# Fitting a minibinder to a Cohaesibacter nuclease homologue

An exposed β-strand beside nonpolar side chains poses a double chemical problem: a binder must satisfy backbone hydrogen bonds, which demand precise geometry, while covering an uneven, oily surface. The target here, a nuclease homologue from Cohaesibacter, offers such a site. All structures and effects described are model predictions, plausible but untested by experiment.

Target sequence: MLRTSIVLLSFSVATSSVAMPVCGSGKRVTCVVDGDTFWLGGVKYRLKDVDTPEVRGKCRNERRLAKKATEALRGFLGRGEMQLTTYGRGYYGRVLVKVSIGGVDAGEWLIENGLARRWPDGEKWWCQ

Starting binder sequence: LTEQELRRLARIFRLLANGRLNSVTMTITLEMAAQLAAYREQRAQNGVTEAEEAAEEEAEEQQQ

Predicted starting complex, target first:
């Protein structure tokens, strides 16, 4: 197992107006798939230790919450400098990641806002 | 970002995608991701294949 810490110096002028789009049908480079899955720089990531409602979920409430979670993640990831920590590839080959901006973890933020559950121990409540 | 920084970032992302790099911590913005995408597209337009990029990465690792 390789243990590598890499810090990249960013010279961003304070005009970060680029919004992350929701993924369409074209080539996916940088876009949000749903509340716990996104593409960045051509790599597909999955938020570690959380689970969000499925866009193609079984019930209407799950699908409604999935739209909210998707928009919430999209907005969160566009707020500033992302601190990404990867944990290898998980099921389906997505890179497992924790993302924080301004000291706020995306996964925990989604849970606090009622848009995600803790994985795997949290109860899946959206079709109850 | 400089070309050297873009090449380094491209290598990191390629290794993550291939499963050859499991643990990394990095700071990235959407602007940096956009610069990476533009850099990779320009290299593809110049005829650089995935195999050639992998070979370049291997050669650079041997020099370090």
């Amino acid at each position: 197992m390789l243990r590598t810490s890499i810090v990249l110096l960013s010279f961003s002028v304070a005009t970060s107006s680029v919004a992350m789009p929701v993924c369409g049908s074209g080539k996916r480079v940088t876009c949000v798939v749903d509340g716990d899955t996104f593409w960045l720089g051509g790599v597909k990531y999955r938020l570690k230790d959380v689970d969000t409602p499925e866009v193609r979920g079984k019930c209407r409430n799950e699908r409604r919450l999935a739209k909210k979670a998707t928009e919430a993640l999209r907005g969160f990831l566009g707020r500033g400098e992302m601190q990404l920590t990867t944990y290898g590839r998980g099921y389906y080959g997505r890179v497992l990641v924790k993302v924080s901006i301004g000291g706020v973890d995306a996964g925990e933020w989604l849970i606090e806002n009622g848009l995600a559950r803790r994985w795997p121990d949290g109860e899946k409540w959206w079709c109850q | 970002l400089t070309e050297q920084e873009l090449r380094r970032l491209a290598r990191i992302f390629r290794l993550l995608a291939n499963g050859r790099l499991n643990s990394v911590t990095m700071t990235i913005t959407l602007e940096m991701a956009a610069q990476l995408a533009a850099y990779r597209e320009q290299r593809a337009q110049n005829g650089v294949t995935e195999a050639e990029e992998a070979a370049e990465e291997e050669a650079e690792e041997q020099q370090q």

The 64-residue binder lays a short strand along target residues 82 to 86, with its first and second helices touching the surface nearby. Each design is compared with the parent sequence, meaning the best one so far. Residues belong to the binder unless labelled as the target's.

## 1. Ile12 to Leu and Thr25 to His

Ile12, in the first helix, has no lasting target contact. On the strand, Thr25 touches target Gln83 and hydrogen-bonds to target Thr85. Here the mutations keep predicted binding steady.

Leu12 stays uninvolved, while His25 bonds to the target's Thr85 and Leu84 backbone, so one polar side chain apparently substitutes for another. Neither mutation is kept.

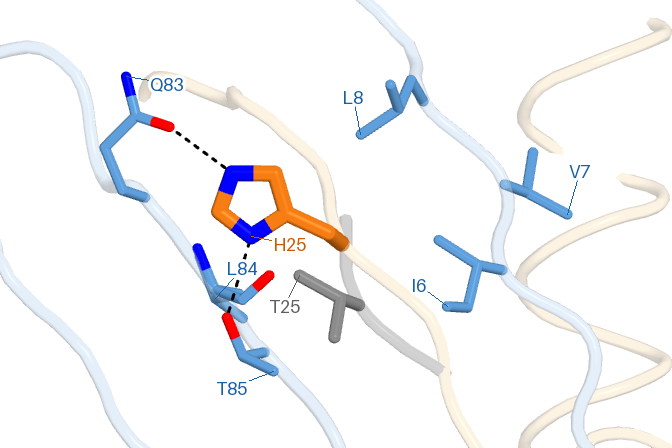
Thr25 to His, with the old side chain gray, the new one orange, and target residues including Gln83, Leu84 and Thr85 blue. The close-ups each come from a single predicted structure, whose polar contacts are dashed; the text follows the consensus of the predictions, so the two can differ.

## 2. Thr29 to Leu

Thr29, in the loop after the strand, rests against target Glu81. The mutation is likely a major setback.

The variant cannot be placed reliably on the target, so its contacts are unknown. Threonine often caps the start of a helix, a role leucine could not fill ahead of the second helix. Thr29 stays.

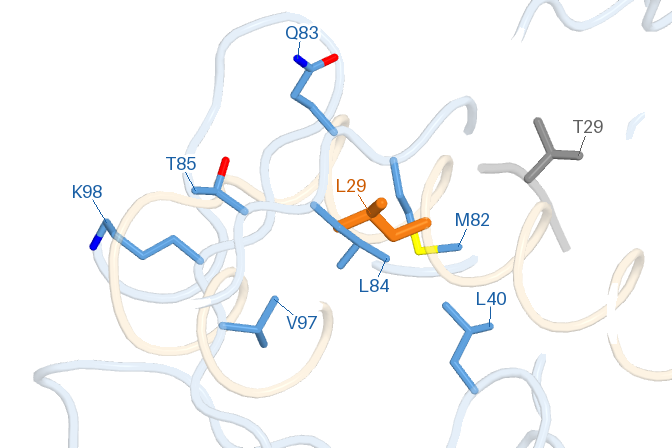
Thr29 to Leu, overlaid on the parent's pose, with target Met82, Gln83 and Leu84.

## 3. Phe13 to Tyr and Ser23 to Gly

Phe13, in the first helix, lies against target Leu40, Gly41 and Val43, and loop residue Ser23 grazes target Thr86. Note: the pair is expected to weaken the complex.

Tyr13 adds hydrogen bonds to the target's Tyr45 and Leu40 backbone, and Gly23 pairs with the backbone of target Thr86. However, Asn22 loses its backbone bonds to the target, and Leu16 leaves target Val95. The new bonds may come at the cost of the surrounding fit. Both mutations are dropped.

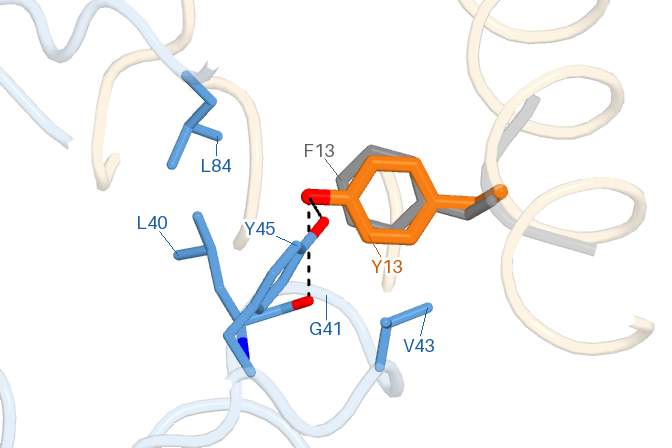
Phe13 to Tyr beside target Leu40, Gly41, Val43 and Tyr45.

## 4. Leu16 to Ser and Ala33 to Gln

Leu16, in the first helix, covers target Thr86 and Val95, while Ala33, in the second, meets target Leu40. Predicted affinity goes down.

Ser16 bonds to target Tyr45 and Gln33 to target Thr30, but the leucine's contacts vanish, as do Asn22's backbone bonds. Polar contacts must compete with water, and these probably fail to repay the lost burial. The parent sequence stands.

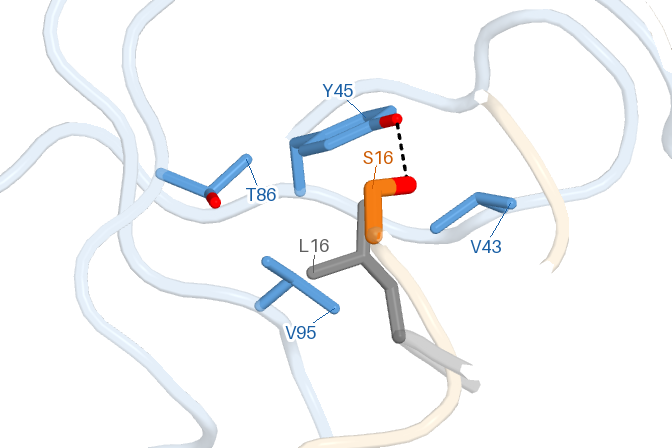
Leu16 to Ser among target Val43, Tyr45, Thr86 and Val95.

## 5. Val24 to Asn and Leu30 to Tyr

Strand residue Val24 touches target Thr86 and bonds to it through the backbone. Leu30, in the second helix, nestles among target Val18, Met20, Gly78 and Met82. The variant is modelled as a compromised binder.

Asn24 keeps only the backbone bonds, and Tyr30 now meets target Met20, Pro21 and Thr30. The ring may be too bulky for leucine's place, though either mutation could be responsible. Neither is retained.

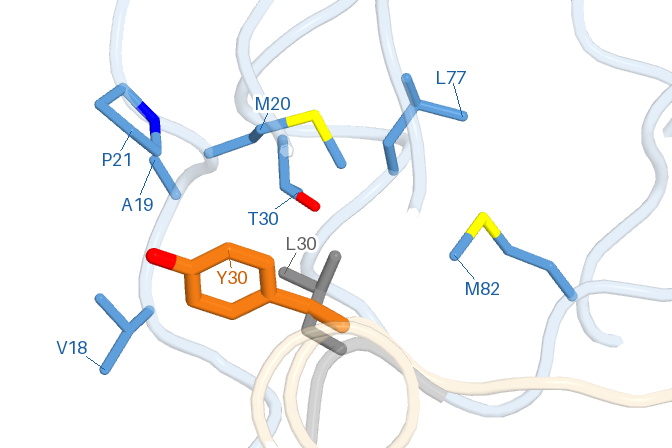
Leu30 to Tyr with target Val18, Met20, Pro21, Thr30 and Met82.

## 6. Leu21 to Ala and Leu30 to Ile

Loop residue Leu21 has no persistent target contact, whereas Leu30 occupies the patch around target Met20 and Met82. Here computed binding holds about level.

Ala21 brushes target Gly88, and Ile30 retains only target Met20. A similarly sized aliphatic side chain seems acceptable even with fewer contacts. The parent sequence is unchanged.

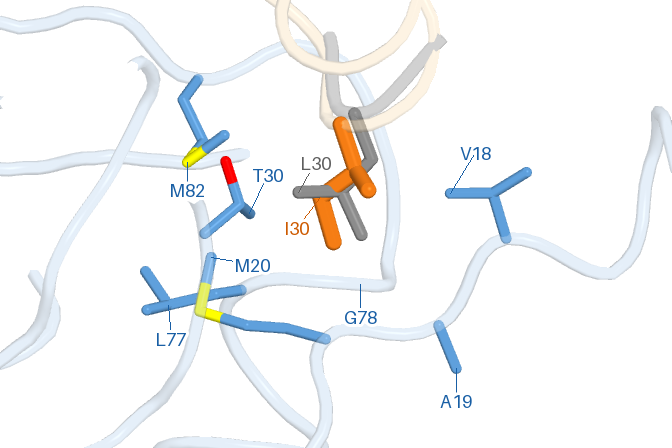
Leu30 to Ile near target Val18, Met20, Gly78 and Met82.

## 7. Thr27 to Asn and Ala37 to Glu

On the strand, Thr27 touches target Glu81 and hydrogen-bonds to target Gln83. Ala37, in the second helix, scarcely reaches target Val29. The pair is likely an improvement.

Asn27 gives up the hydrogen bond, while Glu37 settles against target Val29. The longer side chain's reach may explain the gain, but the two effects cannot be separated. Both mutations enter the parent sequence.

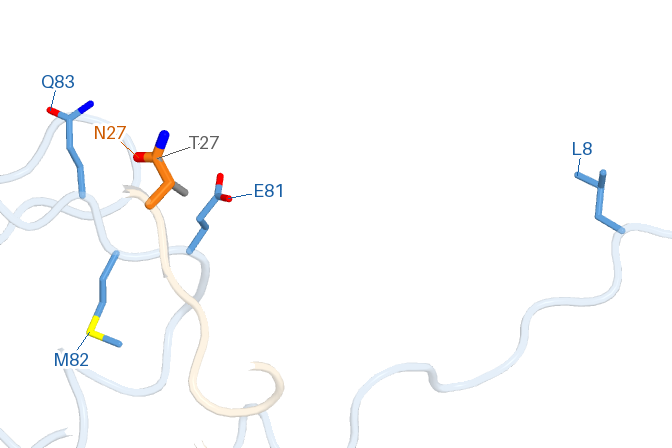
Thr27 to Asn alongside target Glu81, Met82 and Gln83.

## 8. Glu60 to Ala

Glu60 sits in the third helix, with no stable target contact. Note: this mutation is expected to strengthen the complex.

Ala60 is equally uninvolved, so contacts do not explain the gain. Alanine favors helices and might ease repulsion in this glutamate-rich stretch. It is carried forward.

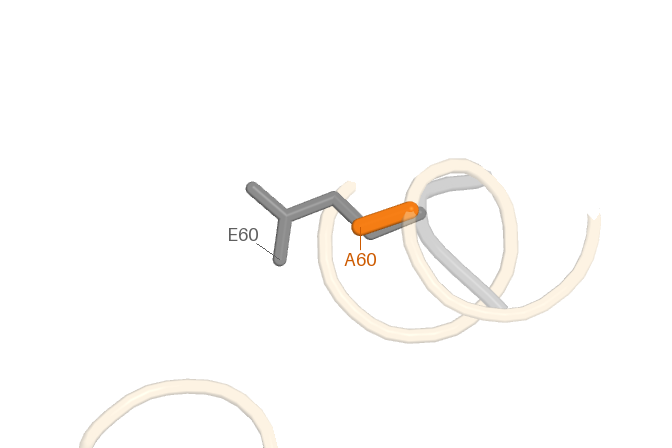
Glu60 to Ala, with no target residue near enough to show.

## 9. Asn27 to Thr and Glu37 to Ala

Asn27 touches target Glu81 and Glu37 touches target Val29, and both now revert to their starting identities. Predicted affinity falls.

Thr27 regains its bond to target Gln83, while Ala37 nearly loses target Val29. This supports design 7 and suggests that the restored bond is worth less than what is surrendered. Asn27 and Glu37 stay.

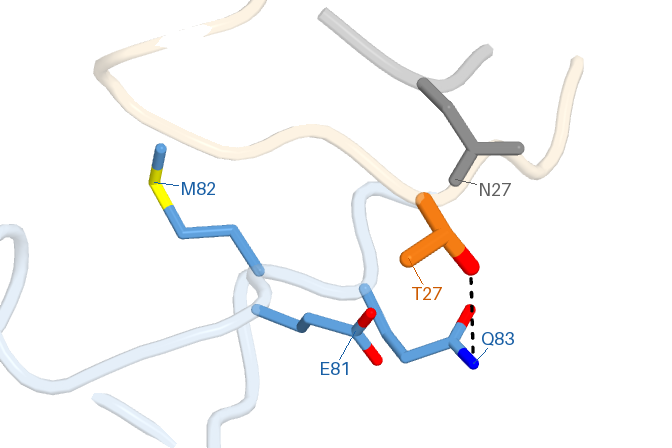
Asn27 to Thr opposite target Glu81, Met82 and Gln83.

## 10. Val24 to Asp and Leu30 to Ala

Val24 leans on target Thr86, and Leu30 spans target Val18, Met20, Gly78 and Met82. The variant is predicted to be a severely compromised binder.

Asp24 preserves only the backbone bonds, and Ala30 reaches only target Val18. Removing nonpolar cover near both ends of the strand probably hurts, and aspartate is also a poor strand former. Both are discarded.

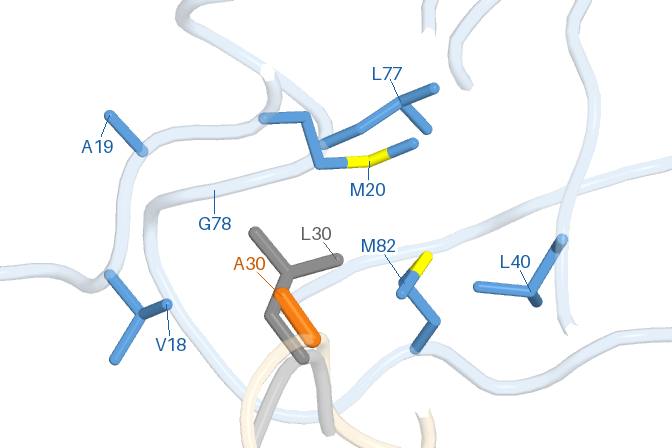
Leu30 to Ala facing target Val18, Met20, Gly78 and Met82.

## 11. Asn18 to Arg

Asn18, in the first helix, makes glancing contact with target Arg89. Here the mutation sharply lowers predicted binding.

Arg18 also only skims that arginine, but the binder shifts on the target. Repulsion between the positive charges is a plausible cause. Asn18 remains.

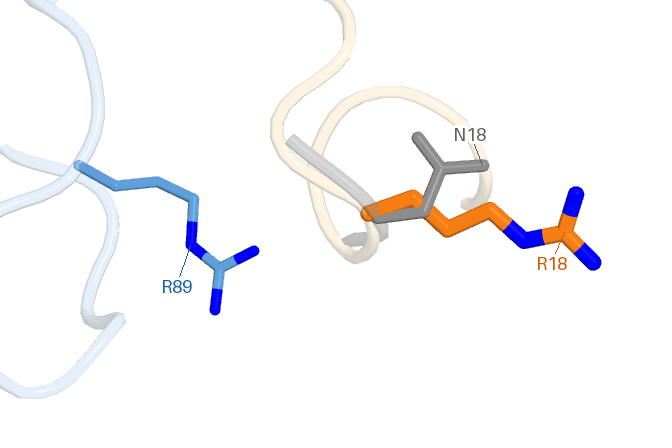
Asn18 to Arg near target Arg89.

## 12. Asn27 to Phe and Leu30 to Phe

Asn27 lies against target Glu81, and Leu30 sits in its patch by target Met20 and Met82. The pair is likely a large setback.

Phe27 adds contact with target Gln83. Phe30 spreads across target residues 18 to 21 and target Thr30, leaving target Gly78 and Met82. As with tyrosine, the ring seems to fit poorly despite its broad reach, although Phe27 may share the blame. Neither is kept.

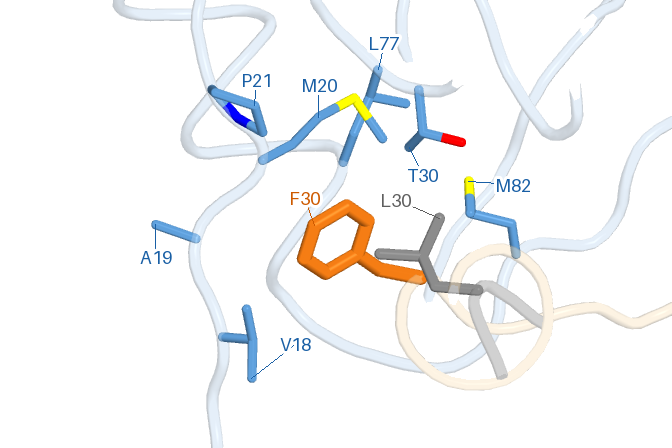
Leu30 to Phe with target Val18, Ala19, Met20, Pro21 and Thr30.

## 13. Asn22 to Gly and Arg40 to Gln

Loop residue Asn22 rests on target Gly88 and makes backbone bonds to it and to target Thr86. Arg40, in the second helix, bonds to the backbone of target Gly41. Note: a weaker complex is expected.

Gly22 keeps just the backbone bonds, and Gln40 hardly reaches target Gly41. A floppier loop, the lost arginine bond or both could account for this. The parent sequence stands.

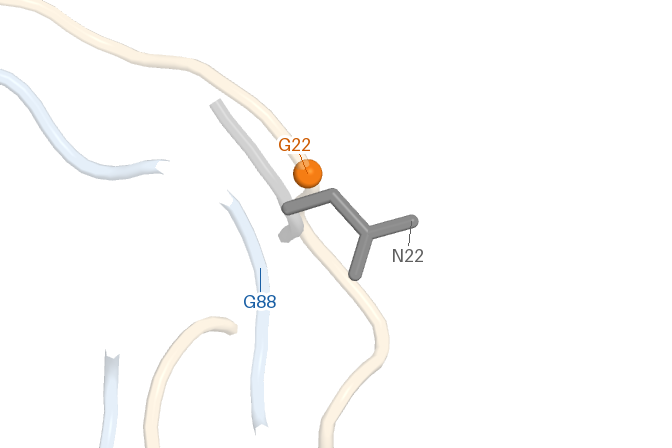
Asn22 to Gly beside target Gly88.

## 14. Phe13 to Ile and Glu37 to Ala

Phe13 covers target Leu40, Gly41 and Val43, while Glu37 meets target Val29. Predicted affinity drops steeply.

Ile13 holds only target Val43, and Ala37 largely withdraws from target Val29. Design 9 also contains Ala37 and suffers less, which hints that losing the flat ring is costly. Both mutations are rejected.

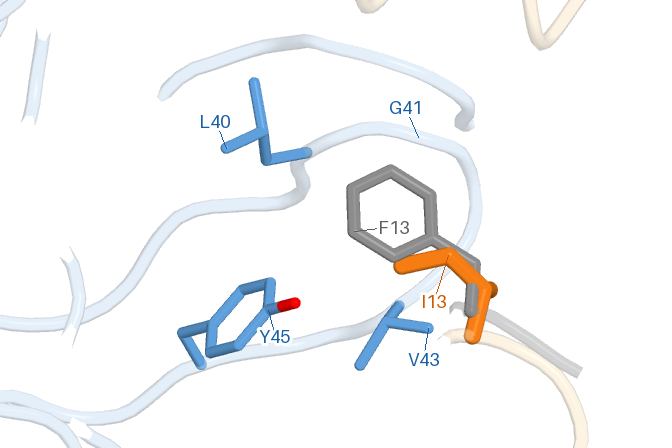
Phe13 to Ile with target Leu40, Gly41, Val43 and Tyr45.

## 15. Asn22 to Lys and Glu53 to Ala

Asn22 holds target Thr86 and Gly88 through its backbone, and Glu53, in the third helix, has no regular target partner. The variant is modelled as an improved binder.

Lys22 preserves the loop contacts, Ala53 stays off the interface, and Glu37 gains a salt bridge with target Lys27. Both mutations make this acidic binder less negative, which may help, but neither can be credited alone. Both join the parent sequence.

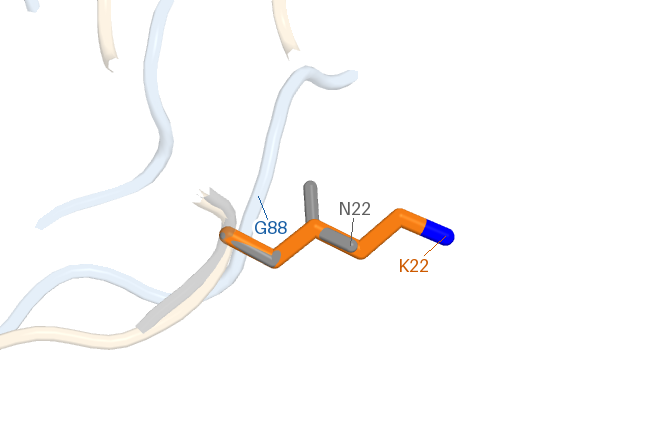
Asn22 to Lys next to target Gly88.

## 16. Lys22 to Val

Lys22 lies against target Gly88, with backbone bonds to it and to target Thr86. Here the mutation leaves predicted binding about the same.

Val22 keeps those bonds but no longer presses on target Gly88, and the Glu37 salt bridge disappears. The backbone therefore seems to matter more here than the lysine's charge or that bridge. Lys22 stays.

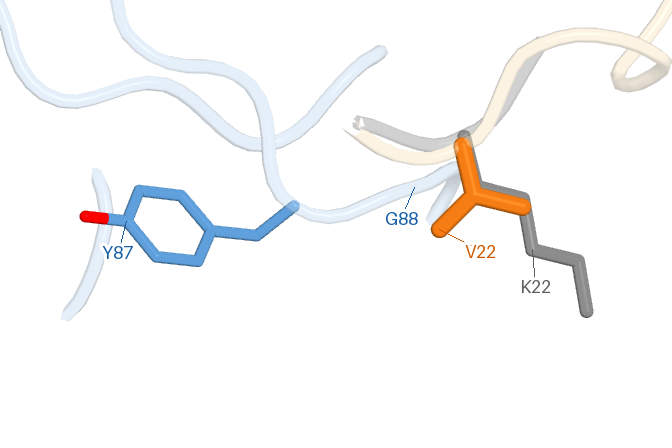
Lys22 to Val by target Tyr87 and Gly88.

## 17. Leu30 to Phe and Glu31 to Met

Leu30 now touches target Val18, Met20 and Met82, while its helix neighbor Glu31 has no sustained contact. The pair is likely a serious setback.

Neither new residue engages the target steadily. The binder shifts, and Leu16, Lys22 and Val24 lose contacts. With Glu31 outside the interface, the bulky ring is the likelier cause. Neither mutation is adopted.

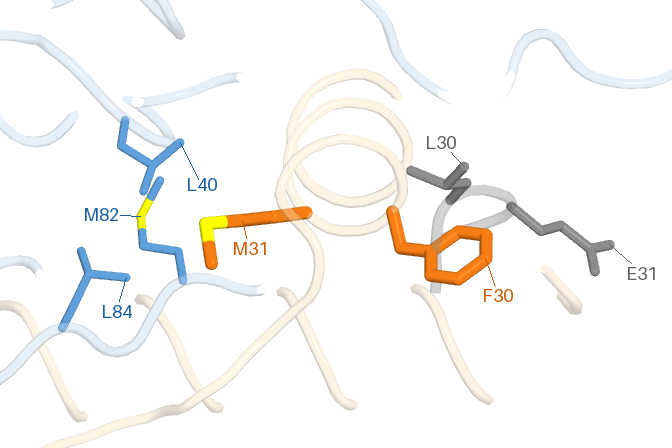
Leu30 to Phe and Glu31 to Met, with the parent overlaid on the new pose, near target Leu40, Met82 and Leu84.

## 18. Asn18 to Thr and Ala44 to Lys

Asn18 grazes target Arg89, and Ala44, in the second helix, has no firm contact. Note: the complex is expected to be about as strong as before.

Thr18 also grazes the arginine, and its tolerance suggests that charge or bulk causes the trouble in design 11. Lys44 approaches the like-charged target Lys27 and the Glu37 salt bridge is lost, again at little apparent cost. Neither mutation is kept.

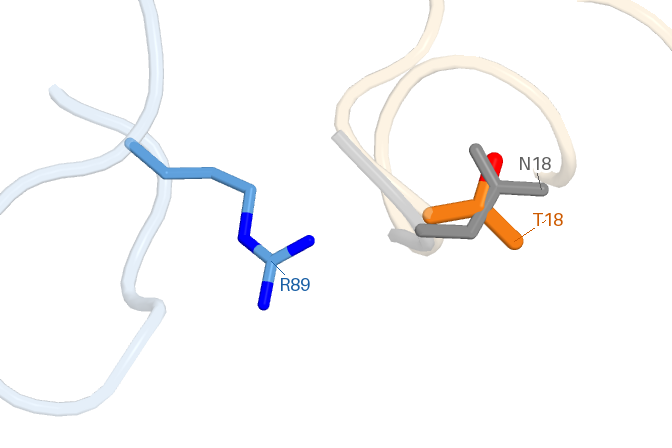
Asn18 to Thr near target Arg89.

## What this target wants from a binder

Design 15 is the best overall and is predicted to bind far better than the start. It combines Asn22 to Lys, Thr27 to Asn, Ala37 to Glu, Glu53 to Ala and Glu60 to Ala.

Final sequence: LTEQELRRLARIFRLLANGRLKSVTMNITLEMAAQLEAYREQRAQNGVTEAEAAAEEEAAEQQQ

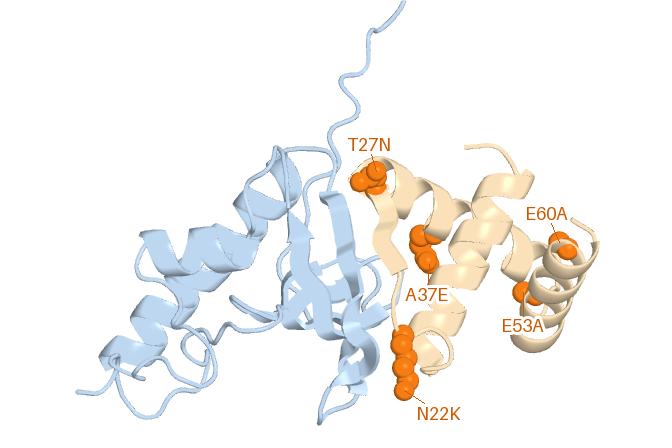
The final complex, with the target pale blue, the binder pale orange, and side chains that differ from the start as orange spheres.

The predictions favor an interface built on backbone pairing: Lys22, Val24, Met26 and Ile28 bond to target Gly88, Thr86, Leu84 and Met82, respectively. Around this pairing they favor nonpolar cover, with phenylalanine at 13, leucine at 16, valine at 24 and a medium aliphatic side chain, leucine or isoleucine, at 30. These preferences are inferred from paired mutations, and Met26 and Ile28 are never varied.

At the rim, the predictions favor keeping Thr29, Asn27 together with Glu37, a modest neutral residue at 18 and possibly Arg40. Position 22 accepts lysine or valine. Away from the interface, alanine is preferred over glutamate at 60, and perhaps at 53.

The changes to avoid, by the same predictions, are aromatic rings at 30, arginine at 18, leucine at 29, and shrinking the nonpolar anchors or making them polar, even when doing so adds hydrogen bonds.